# Reshaping a nanobody against a fungal thioredoxin

The target was a thioredoxin from Dothideomycetes, a member of a family of small proteins that reduce disulfide bonds.

Target sequence: MSEPSIPTLSSKAAYLKAVMYSGVTVLEGTATWCAQCKAIAPEVQKMVSEYPDVHFYTYDVDETPDIAQELGVSAMPTFSVFKDGDIQEGVTGAKVKELRKAIEANL

The binder was a nanobody of 116 residues, numbered here sequentially rather than by an antibody scheme.

Starting sequence: QLQLVESGGGLVQAGGSLRLSCTASGSTYSMGWFRQGPGKEREFVAYIYVSDGKTYYADSVKGRFTISRDNAKNTLYLQMNSLKSEDTAVYYCAARFLSPHYKLVWGKGTRVTVSS

Predicted starting complex, target first:
Amino acid sequence: MSEPSIPTLSSKAAYLKAVMYSGVTVLEGTATWCAQCKAIAPEVQKMVSEYPDVHFYTYDVDETPDIAQELGVSAMPTFSVFKDGDIQEGVTGAKVKELRKAIEANL
Amino acid sequence: QLQLVESGGGLVQAGGSLRLSCTASGSTYSMGWFRQGPGKEREFVAYIYVSDGKTYYADSVKGRFTISRDNAKNTLYLQMNSLKSEDTAVYYCAARFLSPHYKLVWGKGTRVTVSS
């Protein structure tokens, strides 16, 4: 499939590089076993198109536990919304409306 | 007020060395260096976590730059060796302060120019 995919952060260094963007960055903590992560994925993909200046990333909590530990993630999905490198809000669960509100509050 | 004050920038010939300093006004969770060349996006250089001392580097500076910290002085350092023209940039200190809630603060920057 040729749809643009949301990049995966596979290291702490990649995370540090990604979150220091001056605009809004959204990180989604996911896992291969997470049914709610699969359920919300189409809605998150729509947001990529709706917010072209927002940078979206995922990370797998089992493959990169150091990212999950820094962000305090204990349930999946958890979205961490950054502005100019500063974490602004967390959204725990597949809560599309709450995620949109968090993004739009930081534009 | 949370502040970061950088110093140590300047003009240096390629192959030379500089040491940047950044003093934080309060206790930090983590600190690092980022840089921005003319017309470019800000990019990651190096980062250090205060409690465990773990360090991280961008691939472009590994082996040439060393990040370190003096806990007693709340001062972050970046030792830059074997400087190249592509290292020319404004270097920014960034830190997450413990109070309030790991607030990220940026310094005003210090300019490094590497001439051939």

The site on the target included a helix carrying K12 through K17, the following loop with M20 and S22, a second helix carrying E70 and L71, and the strands and turn from F82 to I87. Nothing was measured in a laboratory: all structures and effects on binding were computed.

In the starting complex, binder residues F44, Y47, Y49 and Y56 lay along the first helix, while F34, L104 and W106 gathered around target M20. Binder R42 and K103 formed salt bridges with target D84 and D86, respectively. Each step applied one or more replacements to the best design so far, called the baseline.

## The binder's face toward L16, E70 and G85

Step 1 tried Y29D/Y47R/Y49H/R96L, which appeared to leave predicted affinity far lower. In the baseline, Y29 grazed target E70, Y47 rested against target L16, Y49 hydrogen-bonded to target E70, and R96 bonded to the backbone of target G85. The variant could not be placed reliably on the target, and no single replacement could be blamed.

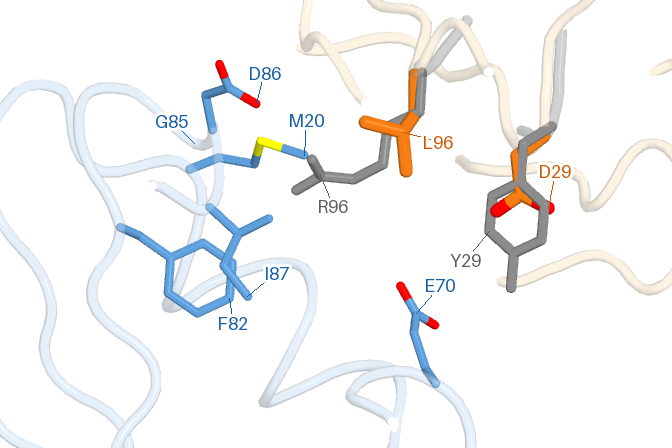
R96L and Y29D, overlaid on the earlier pose near target E70 and G85, with old side chains gray, new ones orange and target residues blue. These views use one predicted model apiece and draw its polar contacts as dashes; a bond that most other predictions lack is treated as absent in the text.

In step 2, the Y49N variant's modelled binding fell far short of the baseline's. Y49 had lain against target K12 and E70 and hydrogen-bonded to the latter, whereas the variant had no dependable binding position. Asparagine is polar but much shorter than tyrosine, so it probably could not span the two helices in the same way.

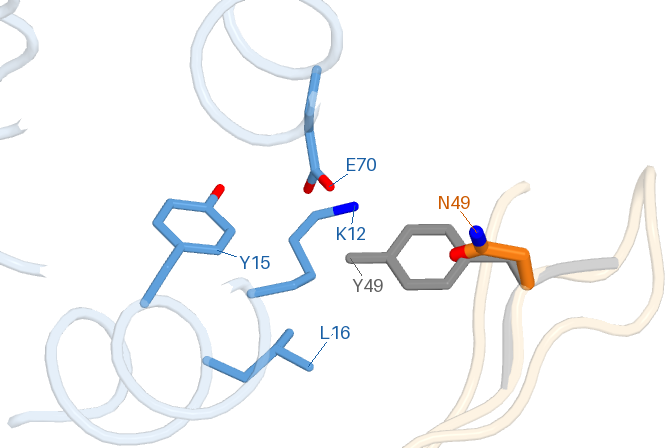
Y49N, overlaid on the earlier pose near target K12 and E70.

Step 3, Y47F, greatly weakened predicted binding. Y47 had leaned on target L16, and with its hydroxyl removed the arrangement of the complex became uncertain. That hydroxyl had shown no hydrogen bond to the target, so the contacts did not explain the loss.

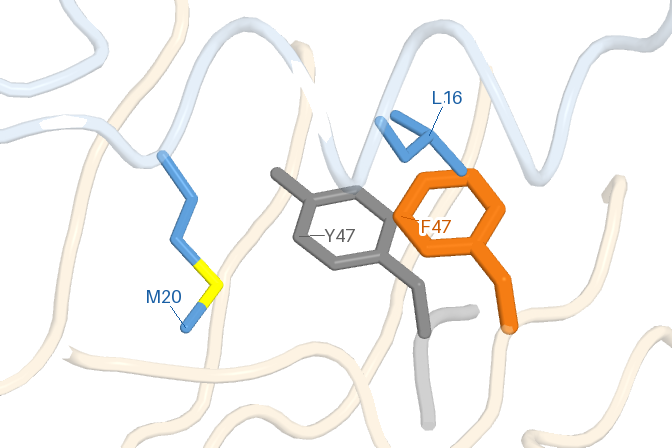
Y47F beside target L16 and M20.

With R96K in step 4, computed affinity probably sank below the baseline. R96 had donated a hydrogen bond to the backbone of target G85, and the variant gave no trustworthy pose. Since lysine kept the positive charge, arginine's reach or its broad hydrogen-bonding group may have mattered. The starting design remained the baseline.

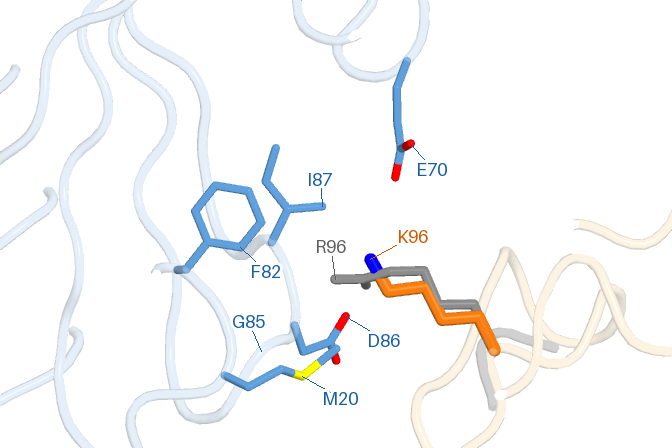
R96K near target E70, G85 and I87.

## The CDR3 loop and the strand at I87

Step 5 made H101R in CDR3, the binder's third hypervariable loop, and seemed to leave predicted affinity higher. Neither histidine nor arginine held a lasting contact with the target, although binder F44 gained one with target A13. Any benefit was therefore probably indirect. H101R entered the baseline.

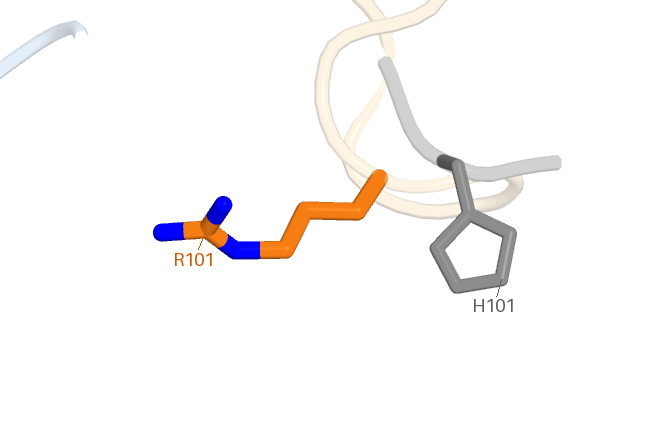
H101R, with no target residue close enough to draw.

In step 6, the P100N variant outperformed the baseline in modelled binding. Position 100 had no stable target contact before or after, but binder R96 and Y102 now pressed against target I87, and Y102 formed a backbone-to-backbone hydrogen bond with it. Proline restricts the backbone, so its removal may have let the loop settle against the target strand. P100N was kept.

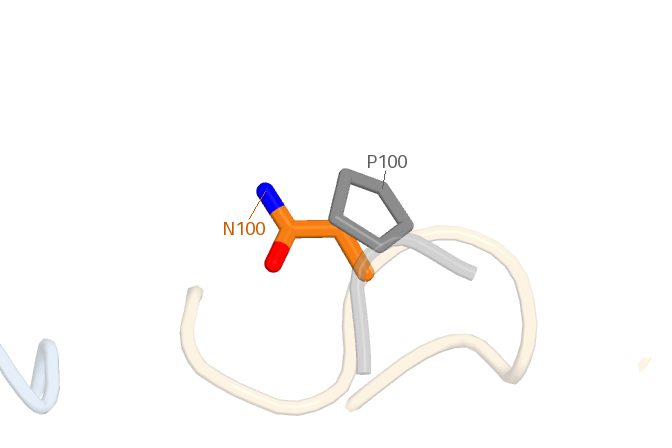
P100N, with no target residue near enough to appear.

Step 7, Y47F/R96L/Y102W/L104T, was predicted to weaken binding sharply. All the replaced residues had touched the target: Y47 at L16, R96 at G85 and I87, Y102 at I87, and L104 at G85 and D86. No convincing complex emerged, and the individual effects could not be separated. The set was discarded.

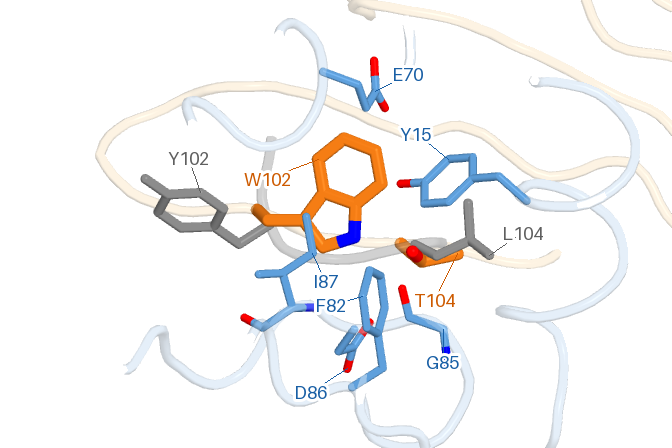
Y102W and L104T, overlaid on the earlier pose near target G85, D86 and I87.

With S30A/F97M/Y102L/L104N in step 8, computed affinity probably rose above the baseline. L102 kept tyrosine's packing and backbone bond at target I87 and also reached target E70 and L71. N104 kept the backbone bond to target D86 and traded leucine's packing for hydrogen bonds to D86 and the backbone of target G85, a natural role for a small amide beside a turn.

Positions 30 and 97 had no persistent target contacts in either form. Elsewhere, binder E41 gained hydrogen bonds to target S22, and R96 left target G85 and I87 to bond with target Y15. The whole set was carried forward, with no one replacement isolated as the cause.

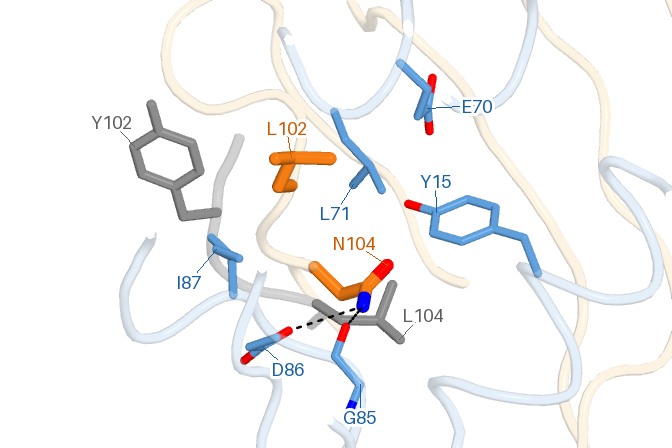
Y102L and L104N among target E70, L71, G85, D86 and I87.

## The aromatic side chains along the first helix

Step 9 introduced Y47W/Y49W/Y56F/R96L, which appeared to leave predicted affinity much lower, and was not kept. The three binder tyrosines had covered target K12, A13, L16 and E70, while R96 bonded to target Y15 and formed a salt bridge with E70. The variant's placement was unresolved. Crowding by the tryptophans and loss of the charge pair were both plausible causes.

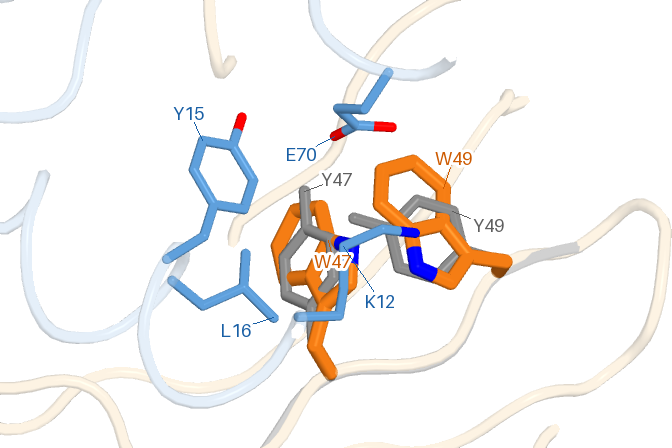
Y49W and Y47W, overlaid on the earlier pose near target K12, L16 and E70.

## Positions 102 and 104, between the second helix and the turn

In step 10, the L102F variant underperformed the baseline in modelled binding. Phenylalanine retained the contacts with target L71 and I87, including the backbone bond, but lost target E70. Farther away, binder E41 let go of target S22, and R42 of target M20. The flat ring may have fitted less well than branched leucine and shifted the binder. L102 stayed.

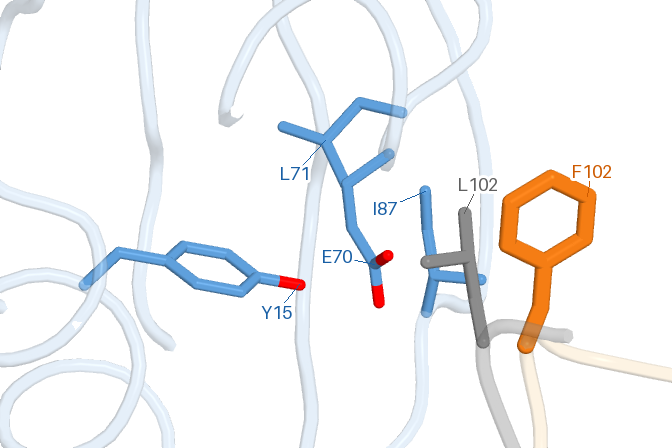
L102F beside target E70, L71 and I87.

Step 11, N104Y, greatly weakened predicted binding and was dropped. Tyrosine lay against target G85 and kept the backbone bond to target D86, but asparagine's side-chain hydrogen bonds disappeared. Binder Y29 also lost its hydrogen bond to target E70, L102 its packing there, and Y56 its contact with target L16. The cost may thus have been spread across the interface.

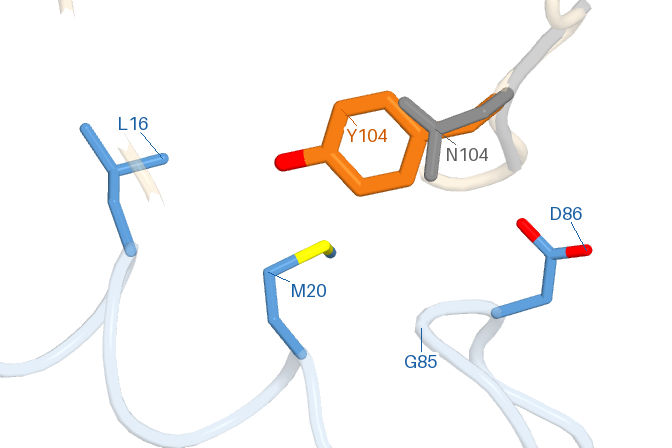
N104Y near target M20, G85 and D86.

With L102Y in step 12, computed affinity probably sank far below the baseline. The restored tyrosine held target I87 but not E70 or L71. Binder E41 lost its bond to the backbone of target S22, and R42 its contact with target M20. This single reversal supported keeping leucine, whose compact, nonpolar side chain seemed to suit the space between helix and strand better than either ring.

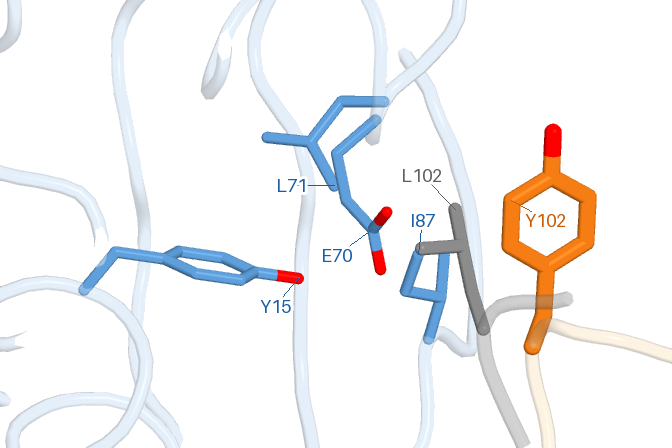
L102Y beside target Y15, E70, L71 and I87.

## Position 56, opposite K12 and A13

Step 13, Y56T, seemed to leave predicted affinity lower. Tyrosine had stretched across target K12, A13 and L16, whereas the short threonine reached only A13, and binder F44 lost target K17. A new hydrogen bond from Y49 to target K12 and new packing of E41 against target S22 apparently did not compensate.

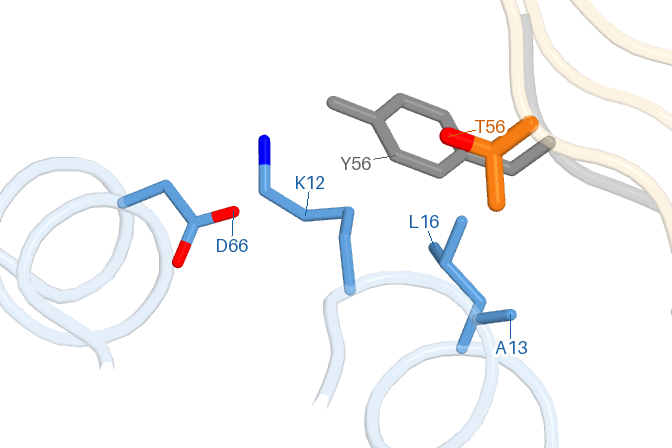
Y56T facing target K12, A13 and L16.

In step 14, the Y56L variant's modelled binding roughly matched the baseline's. Leucine kept only target K12 among tyrosine's partners. Binder F44 again lost target K17, while Y29 gained packing against target E70. Comparison with threonine suggested that nonpolar contact with K12, whose side chain has a long hydrocarbon stem, mattered more than contact with A13. Without a clear gain, Y56 stayed.

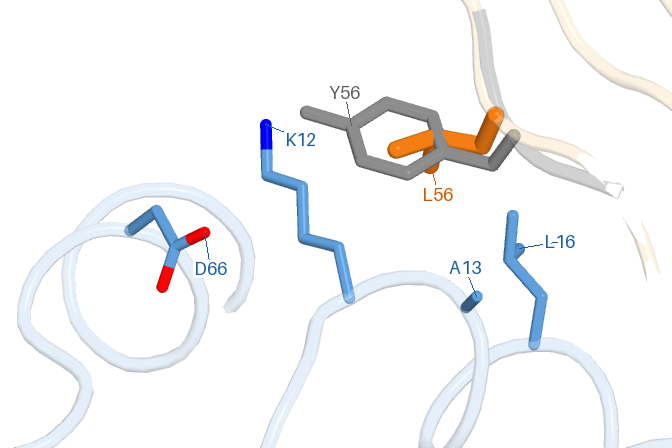
Y56L facing target K12, A13 and L16.

Step 15, Y56K, was predicted to weaken binding severely. A ring that had covered target K12, A13 and L16 gave way to a flexible, charged chain, and the variant could not be positioned with any certainty. Repulsion from target K12 was a reasonable inference. The baseline was unchanged.

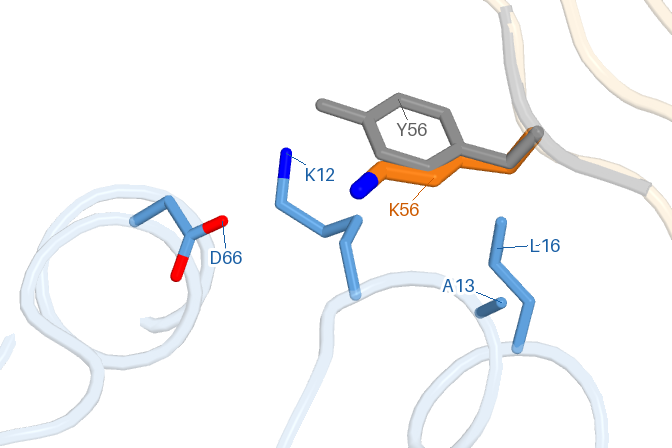
Y56K, overlaid on the earlier pose near target K12, A13, L16 and D66.

## Around E70, M20 and L16

With K54S/L98P/R101V/N104F in step 16, computed affinity probably stayed level with the baseline, and the set was not adopted. Positions 54 and 98 made no sustained target contact, and V101, like R101, only brushed the second helix. F104 lost asparagine's side-chain hydrogen bonds but kept the backbone bond to target D86 and nestled against target M20 and G85. Binder Y56 lost target L16. Packing against M20, absent with Y104, may have offset the losses, although the accompanying replacements left this uncertain.

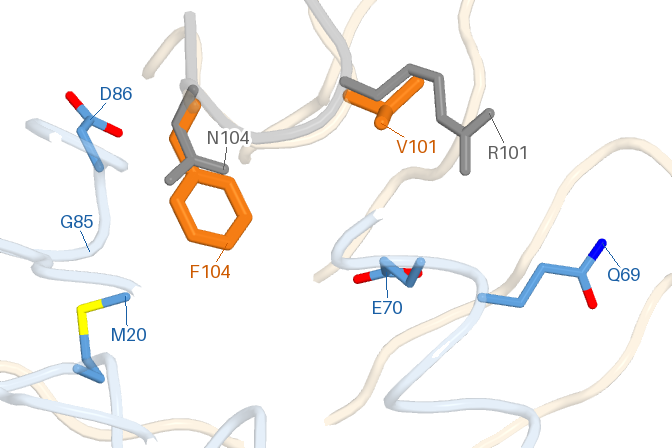
N104F and R101V with target M20, E70, G85 and D86.

Step 17, Y49I, appeared to leave predicted affinity lower. Isoleucine only skimmed target K12 and E70 and could not supply tyrosine's hydrogen bond. Binder Y47 picked up a bond to E70, and both it and Y29 gained packing there, but R42, F44 and Y56 lost target M20, K17 and L16, respectively. As with asparagine, the side chain was probably too short, and Y49 was retained.

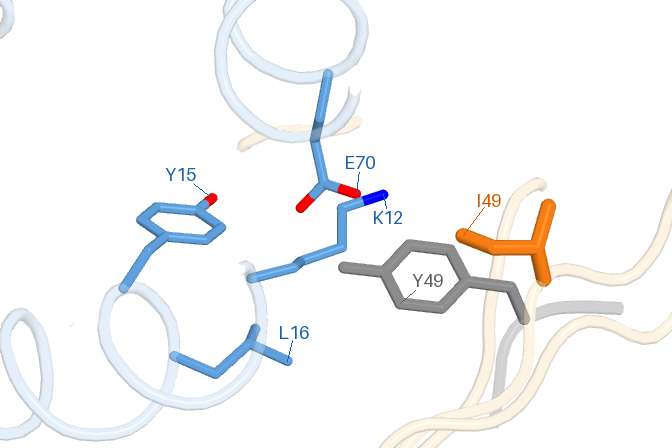
Y49I near target K12 and E70.

In step 18, the Y29W/Y49F/R101N/L102W variant fell far behind the baseline in modelled binding and was set aside. The replaced residues had surrounded target E70: Y29 and Y49 hydrogen-bonded to it, L102 lay against it, and R101 approached it lightly. No reliable pose was found. Removing the hydroxyls or enlarging position 102 could each have contributed.

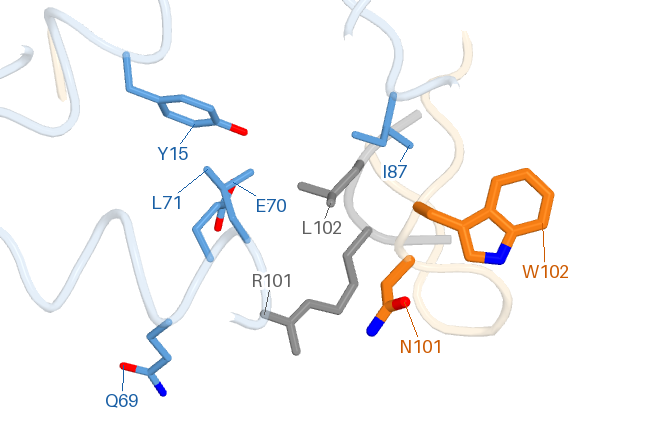
L102W and R101N, overlaid on the earlier pose near target Q69, E70, L71 and I87.

Step 19 tried Y47F on the current baseline, where it strengthened predicted binding and was kept. Phenylalanine rested on target L16 as tyrosine had, and binder N104 lost its side-chain bond to target D86. A nonpolar ring suits a leucine neighbour, but the contacts did not explain the gain. The same replacement had been very costly in step 3, so its effect depended on the rest of the binder.

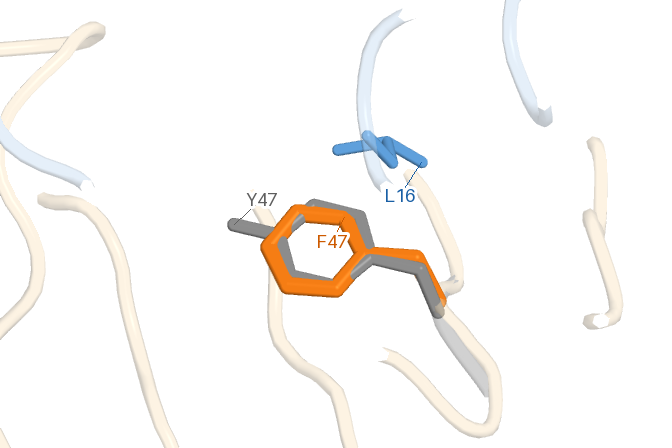
Y47F beside target L16.

## The interface as a whole

The best design was that of step 19, carrying S30A/Y47F/F97M/P100N/H101R/Y102L/L104N. It was predicted to bind far better than the starting design, and its interface was modelled with confidence.

Final sequence: QLQLVESGGGLVQAGGSLRLSCTASGSTYAMGWFRQGPGKEREFVAFIYVSDGKTYYADSVKGRFTISRDNAKNTLYLQMNSLKSEDTAVYYCAARMLSNRLKNVWGKGTRVTVSS

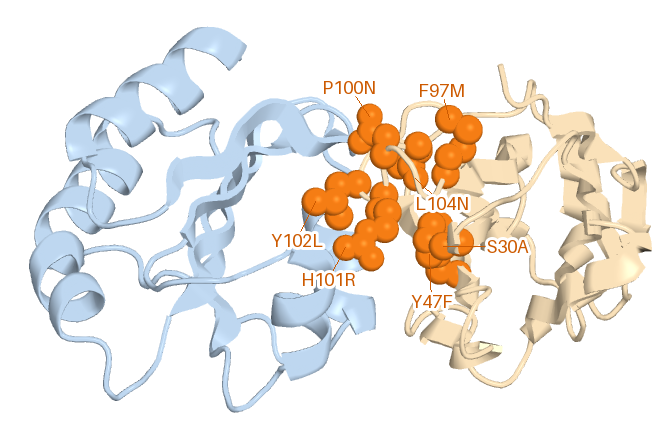
The final complex, with the target pale blue, the binder pale orange and side chains that differ from the start as orange spheres.

Along the target's first helix and the following loop, the predictions favored a largely aromatic binder face, with F44, F47 and Y56 over target L16, and F34 and W106 against target M20. Position 56 accepted tyrosine or leucine, while position 47 preferred phenylalanine only in the later background. Target E70 was met by polar partners: hydrogen bonds from Y29 and Y49, and a salt bridge from R96, which also bonded to target Y15.

In CDR3, the predictions favored asparagine over proline at 100, arginine over histidine at 101, leucine at 102 against target L71 and I87, and asparagine at 104 beside target G85 and D86, though phenylalanine was tolerated there in one combination. They argued against shorter side chains at 49, threonine or lysine at 56, replacing R96, aromatic rings at 102, and tyrosine at 104.